Side-chain swaps in an antibody against a Rhizobium acetyltransferase

The target is an acetyltransferase family protein from Rhizobium rhizogenes: MPLKQREMIAAQLFVPSEEEIVWIAETLSPVREIGLVTISPHHDGDWREISYQFHPDFWGRGFAIEALAAIIEFAFIHLSDQVLVAETQSANLASRRLLQRLGMSELRRLSRFGSDQIIYSIRR

The starting binder is an antibody Fv with heavy and light variable domains: VH: QVQLVQSGAEVKKPGASVKVSCKASGYGFDEHVINWVRQATGQGLEWMGWIDPEDGDTGYAQKFQGRVTMTRNTSISTAYMELSSLRSEDTAVYYCAREYDRKSPWVLAYWGQGTTVTVSS VL: QSVLTQPPSVSAAPGQKVTISCSGSSSNIGRYHVSWYQQLPGTAPKLLIYDSSKRPSGIPDRFSGSKSGTSATLGITGLQTGDEADYYCGTLDLSRGVEAVFGGGTKLTVL

Here is the predicted structure of the unmutated complex.
Amino acid sequence: MPLKQREMIAAQLFVPSEEEIVWIAETLSPVREIGLVTISPHHDGDWREISYQFHPDFWGRGFAIEALAAIIEFAFIHLSDQVLVAETQSANLASRRLLQRLGMSELRRLSRFGSDQIIYSIRR
Amino acid sequence: QVQLVQSGAEVKKPGASVKVSCKASGYGFDEHVINWVRQATGQGLEWMGWIDPEDGDTGYAQKFQGRVTMTRNTSISTAYMELSSLRSEDTAVYYCAREYDRKSPWVLAYWGQGTTVTVSS
Amino acid sequence: QSVLTQPPSVSAAPGQKVTISCSGSSSNIGRYHVSWYQQLPGTAPKLLIYDSSKRPSGIPDRFSGSKSGTSATLGITGLQTGDEADYYCGTLDLSRGVEAVFGGGTKLTVL
């Protein structure tokens, strides 16, 4: 089914706490919930992290990059964040490619619980 | 020696579609993103979108959303760009270009020779 | 109108130096690295500079790039007649949903 990537995703905002913001990503026609995007405190830093989880049926269709680009832009226009980070395992190639396509830069690498992690960043 | 070889020139009427091919060699086709860029005569470069041959994922510039479709055939290492509902202002040279590397997907390191598309009645 | 602004033309004599500017905004050059492309007449563009200041293999060191704030600069020293070409800057732009954007191009004439 051909989808208009930039017109098919709407995010619903709800804020479970002052430090955490959650969006539900949806298609528009028909409306389907396809994923979750969160801005929340990062474990090791002063900057908030963006995290995401999308339903496997919607992978490889550009929905994730569309939703994340919109939320990053929203954060830089309407929130106080100067930098957003994202952490993923170095072995998670799909996630790394998504963050690279968003134009995020590798900030540093570290190990957690025996797994190599990469932190990516994007600046306001 | 990375090479991108594009299909030949096309002449189309307004309202038609065109499909340009880009055959890659000298690297693993599924390892790198292919971008499409066009250039009208005497004008600058205009980015149209990208395709990742590994999974077929795409991203299109908003200007072309709804008119452009990018596909690939991994068995013959070929990427395609199809532009529909052609207008005279779509007359341009169309290029495919491969990313520099996965860290620099928007840096266009290797370019095809270009395909001239002329839209006239 | 191009998202990135370049002078339409520049000129200098053989052996001299020229700079080409590229002016953007916080949504593009202020956030992302800049690349530069050379397009000789009748040919496809060729990558000259990536990551704002790095040269790919095979590009002579008389080509240089830099970036400051929301502007980038391509420098060319020891000008040769073969440097006559159009030059484009390019980068990402977040405000457009993460699209690649180019400057309008600068025609270099070597007199």
């Amino acid at each position: 089914m051909p989808l208009k990537q930039r017109e098919m995703i709407a995010a619903q905002l709800f804020v479970p706490s002052e430090e955490e913001i959650v969006w539900i990503a949806e298609t528009l026609s028909p409306v389907r919930e396809i994923g979750l995007v969160t801005i929340s405190p990062h474990h090791d830093g002063d900057w908030r992290e963006i995290s995401y989880q999308f339903h496997p049926d919607f992978w490889g269709r550009g929905f994730a990059i569309e939703a994340l680009a919109a939320i990053i832009e929203f954060a830089f226009i309407h929130l106080s964040d100067q930098v957003l980070v994202a952490e993923t395992q170095s072995a998670n190639l799909a996630s790394r490619r998504l963050l690279q396509r968003l134009g995020m830069s590798e900030l540093r690498r570290l190990s957690r619980f025996g797994s190599d992690q990469i932190i990516y960043s994007i600046r306001r | 020696q990375v090479q991108l070889v594009q299909s030949g020139a096309e002449v189309k009427k307004p309202g038609a579609s065109v499909k340009v091919s880009c055959k890659a060699s000298g690297y693993g086709f599924d390892e790198h993103v292919i971008n499409w860029v066009r250039q009208a005569t005497g004008q600058g470069l205009e980015w149209m979108g990208w395709i990742d041959p590994e999974d077929g994922d795409t991203g299109y510039a908003q200007k072309f959303q709804g008119r452009v479709t990018m596909t690939r055939n991994t068995s013959i290492s070929t990427a395609y760009m199809e532009l529909s509902s052609l207008r005279s202002e779509d007359t341009a040279v169309y290029y495919c270009a491969r990313e520099y590397d996965r860290k620099s997907p928007w840096v266009l390191a290797y370019w095809g020779q270009g395909t001239t598309v002329t839209v006239s009645s | 109108q191009s998202v990135l602004t370049q002078p339409p033309s520049v000129s200098a004599a053989p052996g001299q130096k020229v700079t080409i500017s590229c002016s953007g905004s916080s949504s593009n050059i202020g956030r992302y690295h800049v690349s530069w492309y050379q397009q000789l007449p009748g040919t496809a563009p060729k990558l000259l500079i990536y990551d704002s200041s790095k040269r790919p293999s095979g590009i002579p060191d008389r080509f240089s790039g830099s970036k400051s704030g929301t502007s980038a600069t391509l420098g060319i020293t020891g000008l040769q007649t073969g440097d006559e070409a159009d030059y484009y800057c390019g980068t990402l732009d977040l405000s457009r949903g993460v699209e690649a954007v180019f400057g309008g191009g600068t025609k270099l004439t070597v007199l």

Every outcome here is a prediction drawn from computed structures of the complex, and nothing is measured. Binder residues carry H: for the heavy chain or L: for the light chain, while target residues have no prefix. Numbering runs sequentially along each chain rather than following an antibody scheme.

The site has a charged part and a largely nonpolar part. The target's helical arginines R97 and R101 face the heavy chain, where H:D52 forms salt bridges with both, H:D57 pairs with R101, and H:W50 lies against R101. H:R102 brings its own positive charge close to R97. On the light chain, L:Y32 hydrogen-bonds to the backbone of L102 and rests on G103 and I122, while L:L94 meets I72 and L:V98 meets L102. Each round is compared with the template, meaning the best design so far.

Round 1 combines H:K103Q with L:R31I, and predicted binding is much stronger. In CDR-L1, L:R31 only grazes F76, I122, R123 and R124, whereas isoleucine settles against F76 and I122. A nonpolar side chain plausibly suits that patch better than a positive charge beside target arginines. In CDR-H3, both lysine and glutamine just brush Q100. Elsewhere, H:E99 gains a salt bridge to R101 and H:Q62 a hydrogen bond to Q5. Neither swap can be credited alone, and both enter the template.

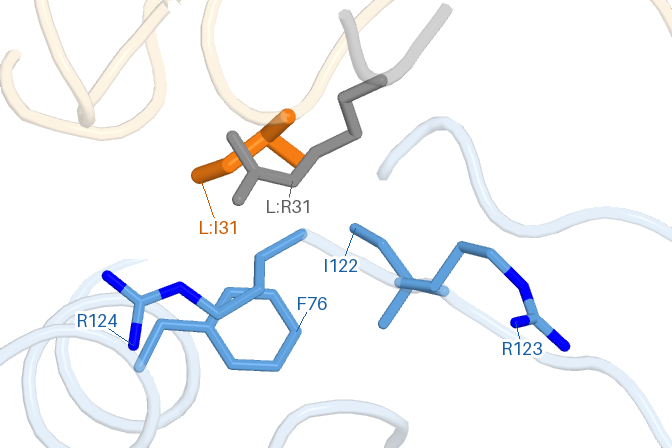
L:R31I beside target F76, I122, R123 and R124, with the old side chain gray, the new one orange and target residues blue. Only one of the repeated predictions is pictured each time, with dashes for its possible hydrogen bonds; the text counts only contacts that most of the models share.

Round 2 tries H:T58I, which is predicted to be harmful. This CDR-H2 threonine has no lasting target contact, and isoleucine only skims the loop residues R61 and G62. H:D57 gains a hydrogen bond to the G62 backbone, but H:Q62 leaves Q5. The added nonpolar surface may find too little to cover in this setting. The template stays.

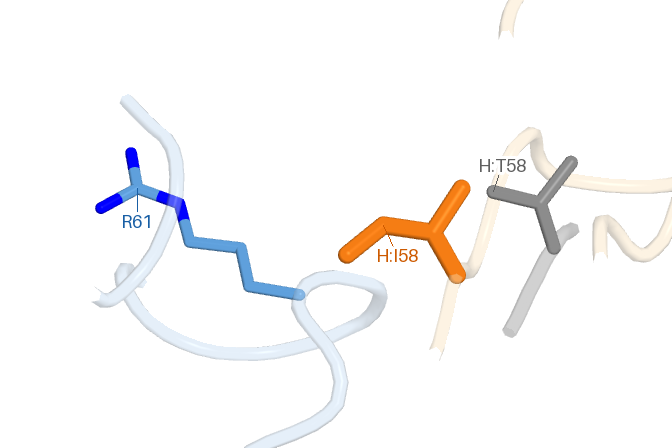
H:T58I beside target R61.

In round 3, H:D30T with H:R102N gives a poorer predicted binder. In CDR-H3, H:R102 lies against R97 despite their like charges, while the shorter asparagine scarcely reaches R97 and Q100. The new CDR-H1 threonine brushes R97, where aspartate has no steady contact. The binder also shifts on the target, and among other changes H:W50 comes off R101, so the cost cannot be assigned to either swap. Both are dropped.

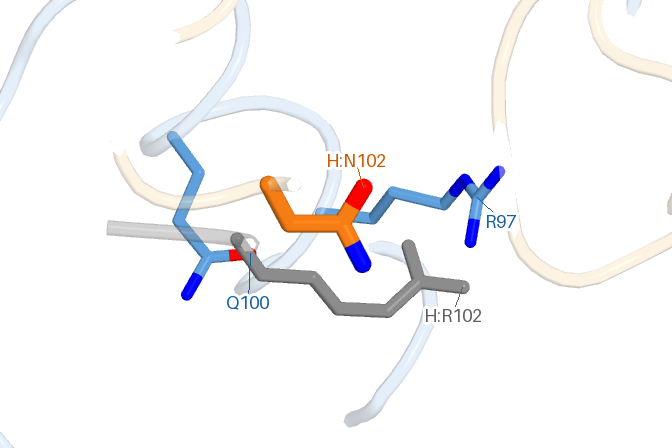
H:R102N beside target R97 and Q100.

Round 4 pairs H:V33P with L:V98I, and the pair is predicted to be tolerated. Proline in CDR-H1 loosens the contact that valine makes with R101. In CDR-L3, the larger isoleucine keeps I65 and L102 and extends to A69. These effects may cancel, or each may be small. H:Q62 again leaves Q5, which suggests that this loss alone does not explain round 2. The template is unchanged.

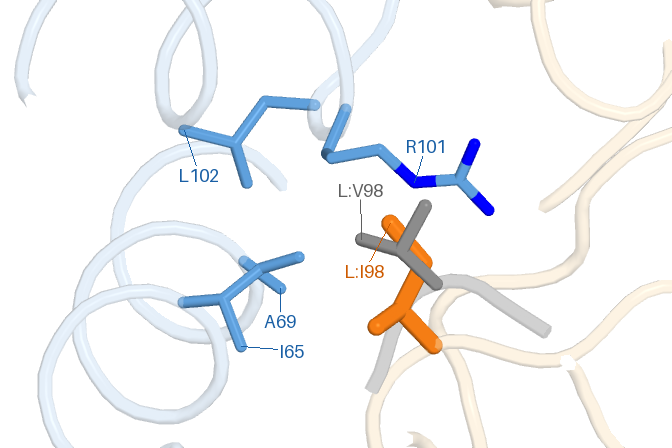
L:V98I among target I65, A69, R101 and L102.

Round 5 makes H:V33P and H:R102K, a combination strongly disfavored by the calculation. Proline this time stays against R101, as valine does. Lysine keeps the positive charge of H:R102 but gives up its contact with R97 and only grazes Q100. H:Q62 loses Q5, while H:D52 and H:D55 gain salt bridges to R97. The contacts do not account for so large a drop, and added salt bridges are evidently no guarantee of a better prediction. Neither swap is kept.

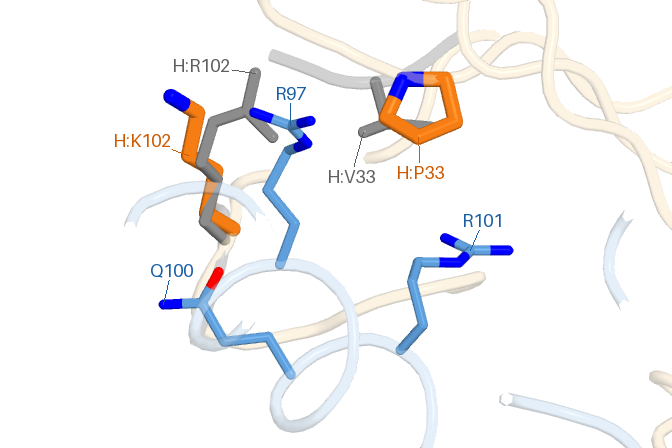
H:R102K and H:V33P beside target R97, Q100 and R101.

Round 6 brings together H:T58I, H:G59Y and L:V98A, and the set is predicted to be advantageous. H:G59 in CDR-H2 has no steady contact, but tyrosine lays its ring against G62 and I65, and the neighboring isoleucine now rests on R61. The smaller L:A98 keeps L102 and releases I65, so the tyrosine may be taking over that surface. R101 also exchanges H:E99 for H:D52 and H:D57 as salt-bridge partners. All three swaps go into the template.

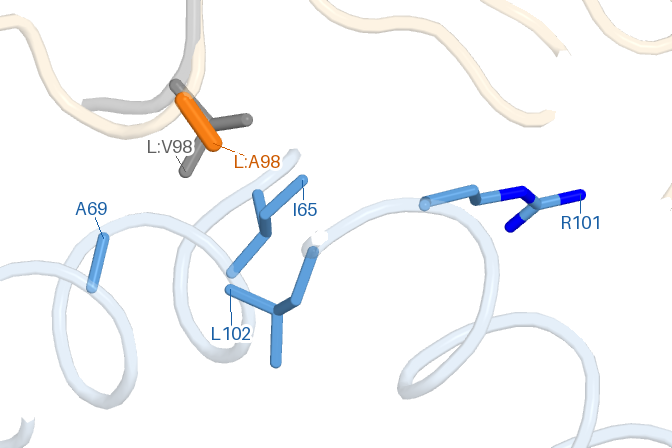
L:V98A among target I65, A69, R101 and L102.

Round 7 reverses one of them with H:I58T, and predicted binding is about the same. Threonine only brushes R61 and G62, where isoleucine sits against R61. That contact seems to be worth little, which points to H:G59Y, L:V98A or both as the source of the previous gain. The template keeps H:I58.

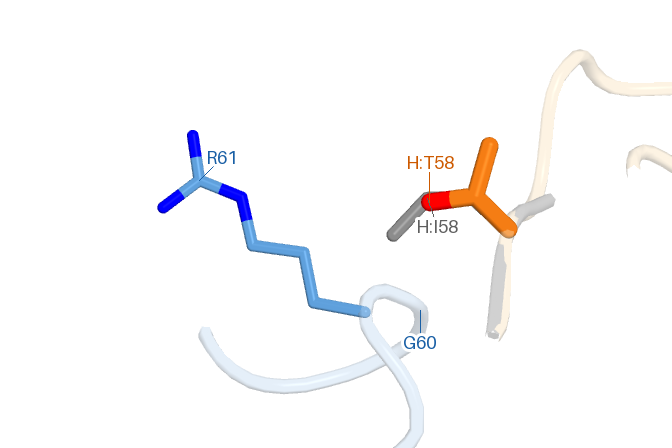
H:I58T beside target G60 and R61.

In round 8, H:Y59G, H:R102E and H:Q103P together are predicted to be damaging. Glycine gives up the ring's contact with G62 and I65. Proline loses the hydrogen bond that H:Q103 makes to the M104 backbone in this template. Glutamate might be expected to pair with R97 or R101, yet it makes no steady target contact, so a complementary charge does not always find its partner. Any of these losses could contribute, and the swaps are discarded.

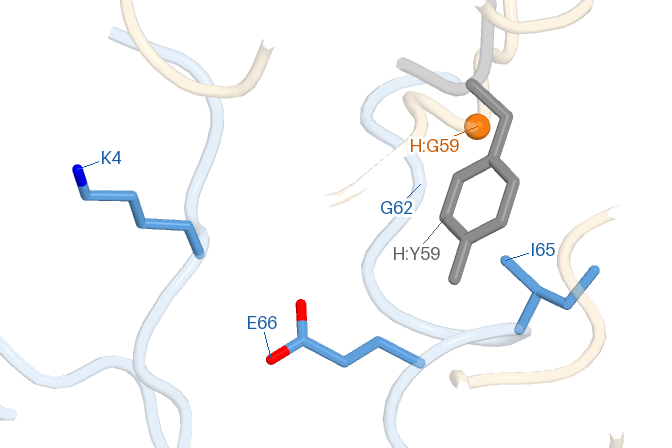
H:Y59G near target K4, G62, I65 and E66.

Round 9 tests H:W106G alone, and the result is a better predicted binder. The CDR-H3 tryptophan rests on G103, whereas glycine merely grazes R101. Around it, however, H:V33 closes onto R101, H:E99 replaces H:D52 and H:D57 as that arginine's partner, and the charge of H:R102 is no longer near R101. Removing bulk or adding flexibility may let the loop fit around R101 more comfortably. The swap joins the template.

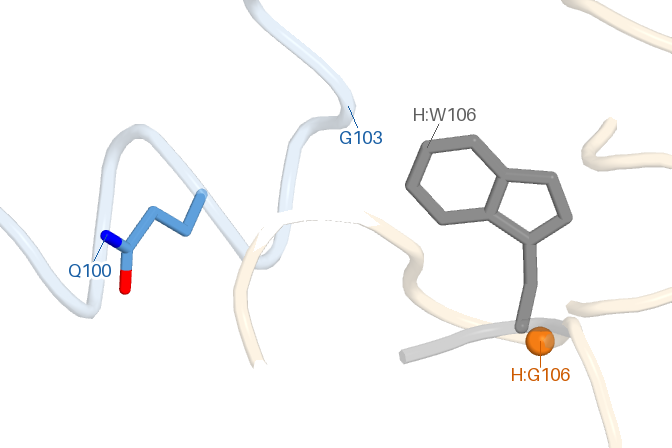
H:W106G beside target Q100 and G103.

Round 10 introduces H:P105S and L:G97R, with no clear change in predicted binding. Serine in CDR-H3 turns the faint contacts of proline into hydrogen bonds with R101 and the Q100 backbone. Arginine in CDR-L3 reaches E66, where glycine only skims I65 and A69, but L:A98 loses L102. New polar contacts must repay the cost of displacing water, which may be why these bring no net gain. The template stands.

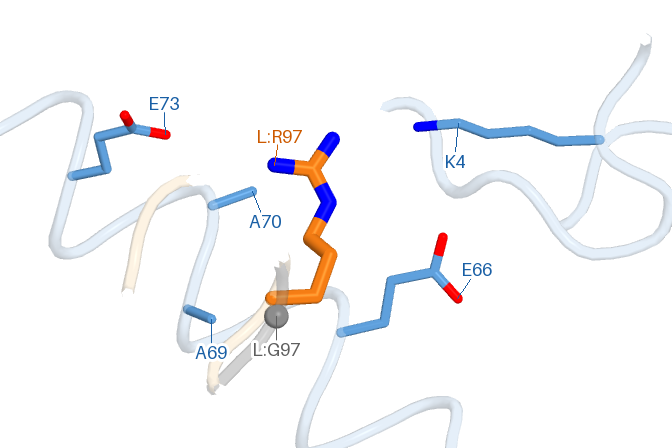
L:G97R near target K4, E66, A69, A70 and E73.

Round 11 makes H:W50M, L:I31W and L:Y32S, and predicted binding is much weaker. Serine loses everything L:Y32 provides, both the backbone hydrogen bond to L102 and the ring's contact with L102, G103 and I122. Next door, tryptophan keeps I122 but trades F76 for L102. In CDR-H2, methionine holds R101 but lacks the reach of H:W50 to I65. Poorer coverage of the nonpolar surface is a likely cause, although the shares are unknown. None is carried forward.

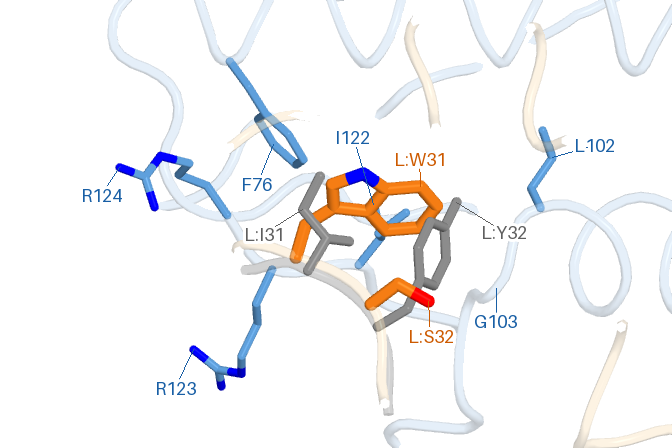
L:I31W and L:Y32S near target F76, L102, G103, I122, R123 and R124.

The swap in round 12, H:Y59F, is predicted to be harmless. Phenylalanine stays against G62 and I65 but loses the contact and hydrogen bond that tyrosine makes with R6 in the current template. The hydroxyl therefore looks dispensable, and whatever this position contributes probably comes from the ring. Tyrosine remains in the template.

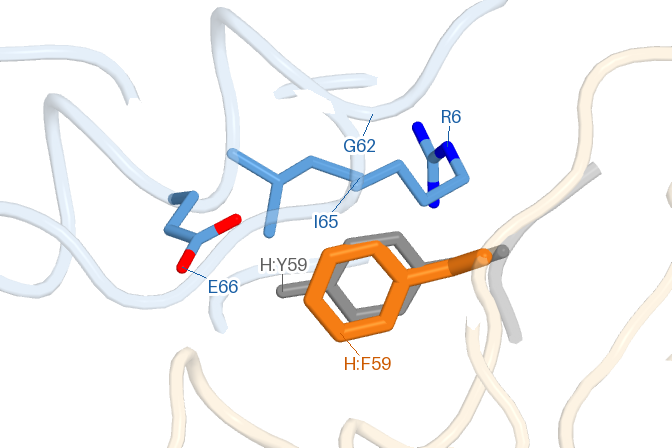
H:Y59F beside target R6, G62, I65 and E66.

Round 13 tries H:R102Y, which the calculation treats as neutral. Tyrosine removes the like charge near R97, but also gives up the contact with it and only brushes Q100. H:I58 gains contact with R61 and a backbone hydrogen bond to G60. Relieved repulsion and lost contact may roughly balance, and the template keeps its arginine.

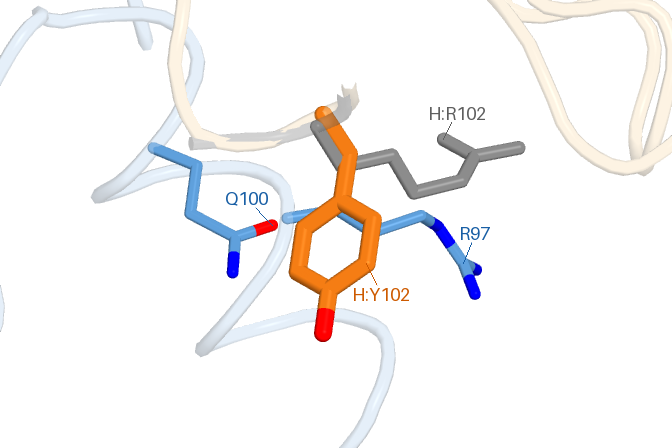
H:R102Y beside target R97 and Q100.

In round 14, H:P53L with H:R102L is predicted to be tolerated. Neither proline nor leucine at the CDR-H2 position holds a target contact. H:L102 lies against R97 without the like charge, and H:D52 gains a salt bridge to R97. The contacts do not explain why this brings no gain, but they suggest that this template does not depend on the arginine. Neither swap is adopted.

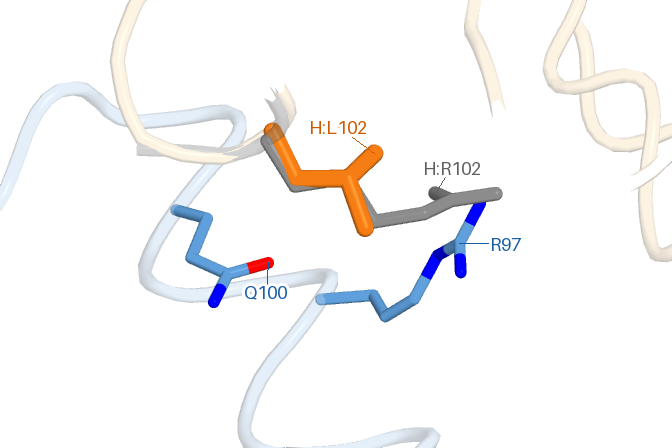
H:R102L beside target R97 and Q100.

Round 15 combines H:I58L, H:P105Q and L:Y32H, giving a far poorer predicted binder. Histidine preserves the hydrogen bond to the L102 backbone and the contact with G103, but its smaller, more polar ring no longer presses on L102 or I122. Leucine skims G60 to G62 just as isoleucine does, and glutamine settles on R101, which proline only grazes. R101 leaves H:V33 and H:E99 for H:D52 and H:D57, and L:L94 loses F76. Thinner nonpolar contact and the rearrangement around R101 are both plausible causes. The swaps are rejected.

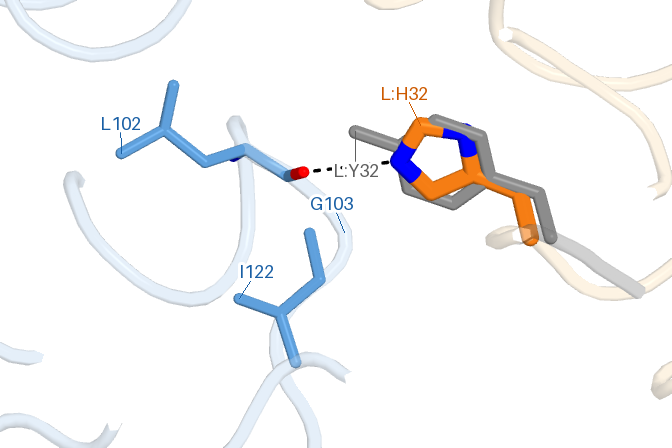
L:Y32H beside target L102, G103 and I122.

The best design overall is the template from round 9: VH: QVQLVQSGAEVKKPGASVKVSCKASGYGFDEHVINWVRQATGQGLEWMGWIDPEDGDIYYAQKFQGRVTMTRNTSISTAYMELSSLRSEDTAVYYCAREYDRQSPGVLAYWGQGTTVTVSS VL: QSVLTQPPSVSAAPGQKVTISCSGSSSNIGIYHVSWYQQLPGTAPKLLIYDSSKRPSGIPDRFSGSKSGTSATLGITGLQTGDEADYYCGTLDLSRGAEAVFGGGTKLTVL

It carries H:T58I, H:G59Y, H:K103Q, H:W106G, L:R31I and L:V98A. Its predicted binding is much stronger than that of the start, and its interface is modeled with confidence.

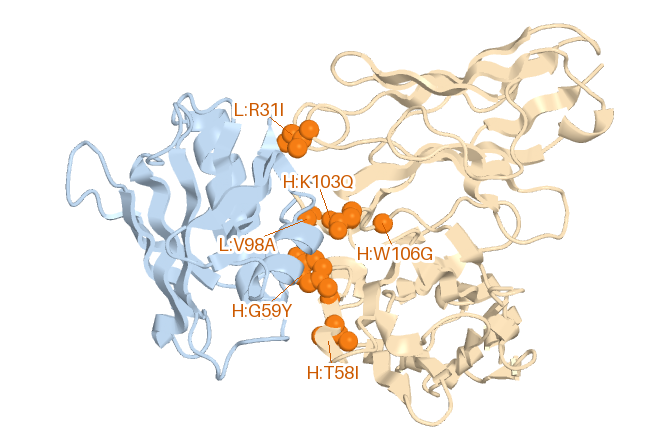
The whole final complex, with the target pale blue, the binder pale orange and side chains that differ from the start as orange spheres.

Against this target, the predictions favor a binder that covers the nonpolar surface. L:I31 sits on F76 and I122, L:Y32 spans L102, G103 and I122 while bonding to the backbone, and L:L94 lies along the helix from A69 to F76. Aromatic side chains at H:50 and H:59 cover I65, with tyrosine or phenylalanine serving at H:59, and alanine is enough at L:98 alongside that ring.

On the charged side, the favored design holds R101 with H:V33, H:W50 and the acidic H:E99, and has glycine rather than tryptophan at H:106. H:E54 pairs with R97, L:E99 pairs with R6, and H:Q103 hydrogen-bonds to Q100. In this setting H:102 accepts arginine, tyrosine or leucine, although earlier combinations containing asparagine, lysine or glutamate there are disfavored.

The predictions argue against shrinking L:Y32, removing the ring at H:59 or keeping arginine at L:31, with the caution that each is tested only alongside other swaps. They also give little reason to add hydrogen bonds or salt bridges for their own sake, especially at the expense of close nonpolar contact.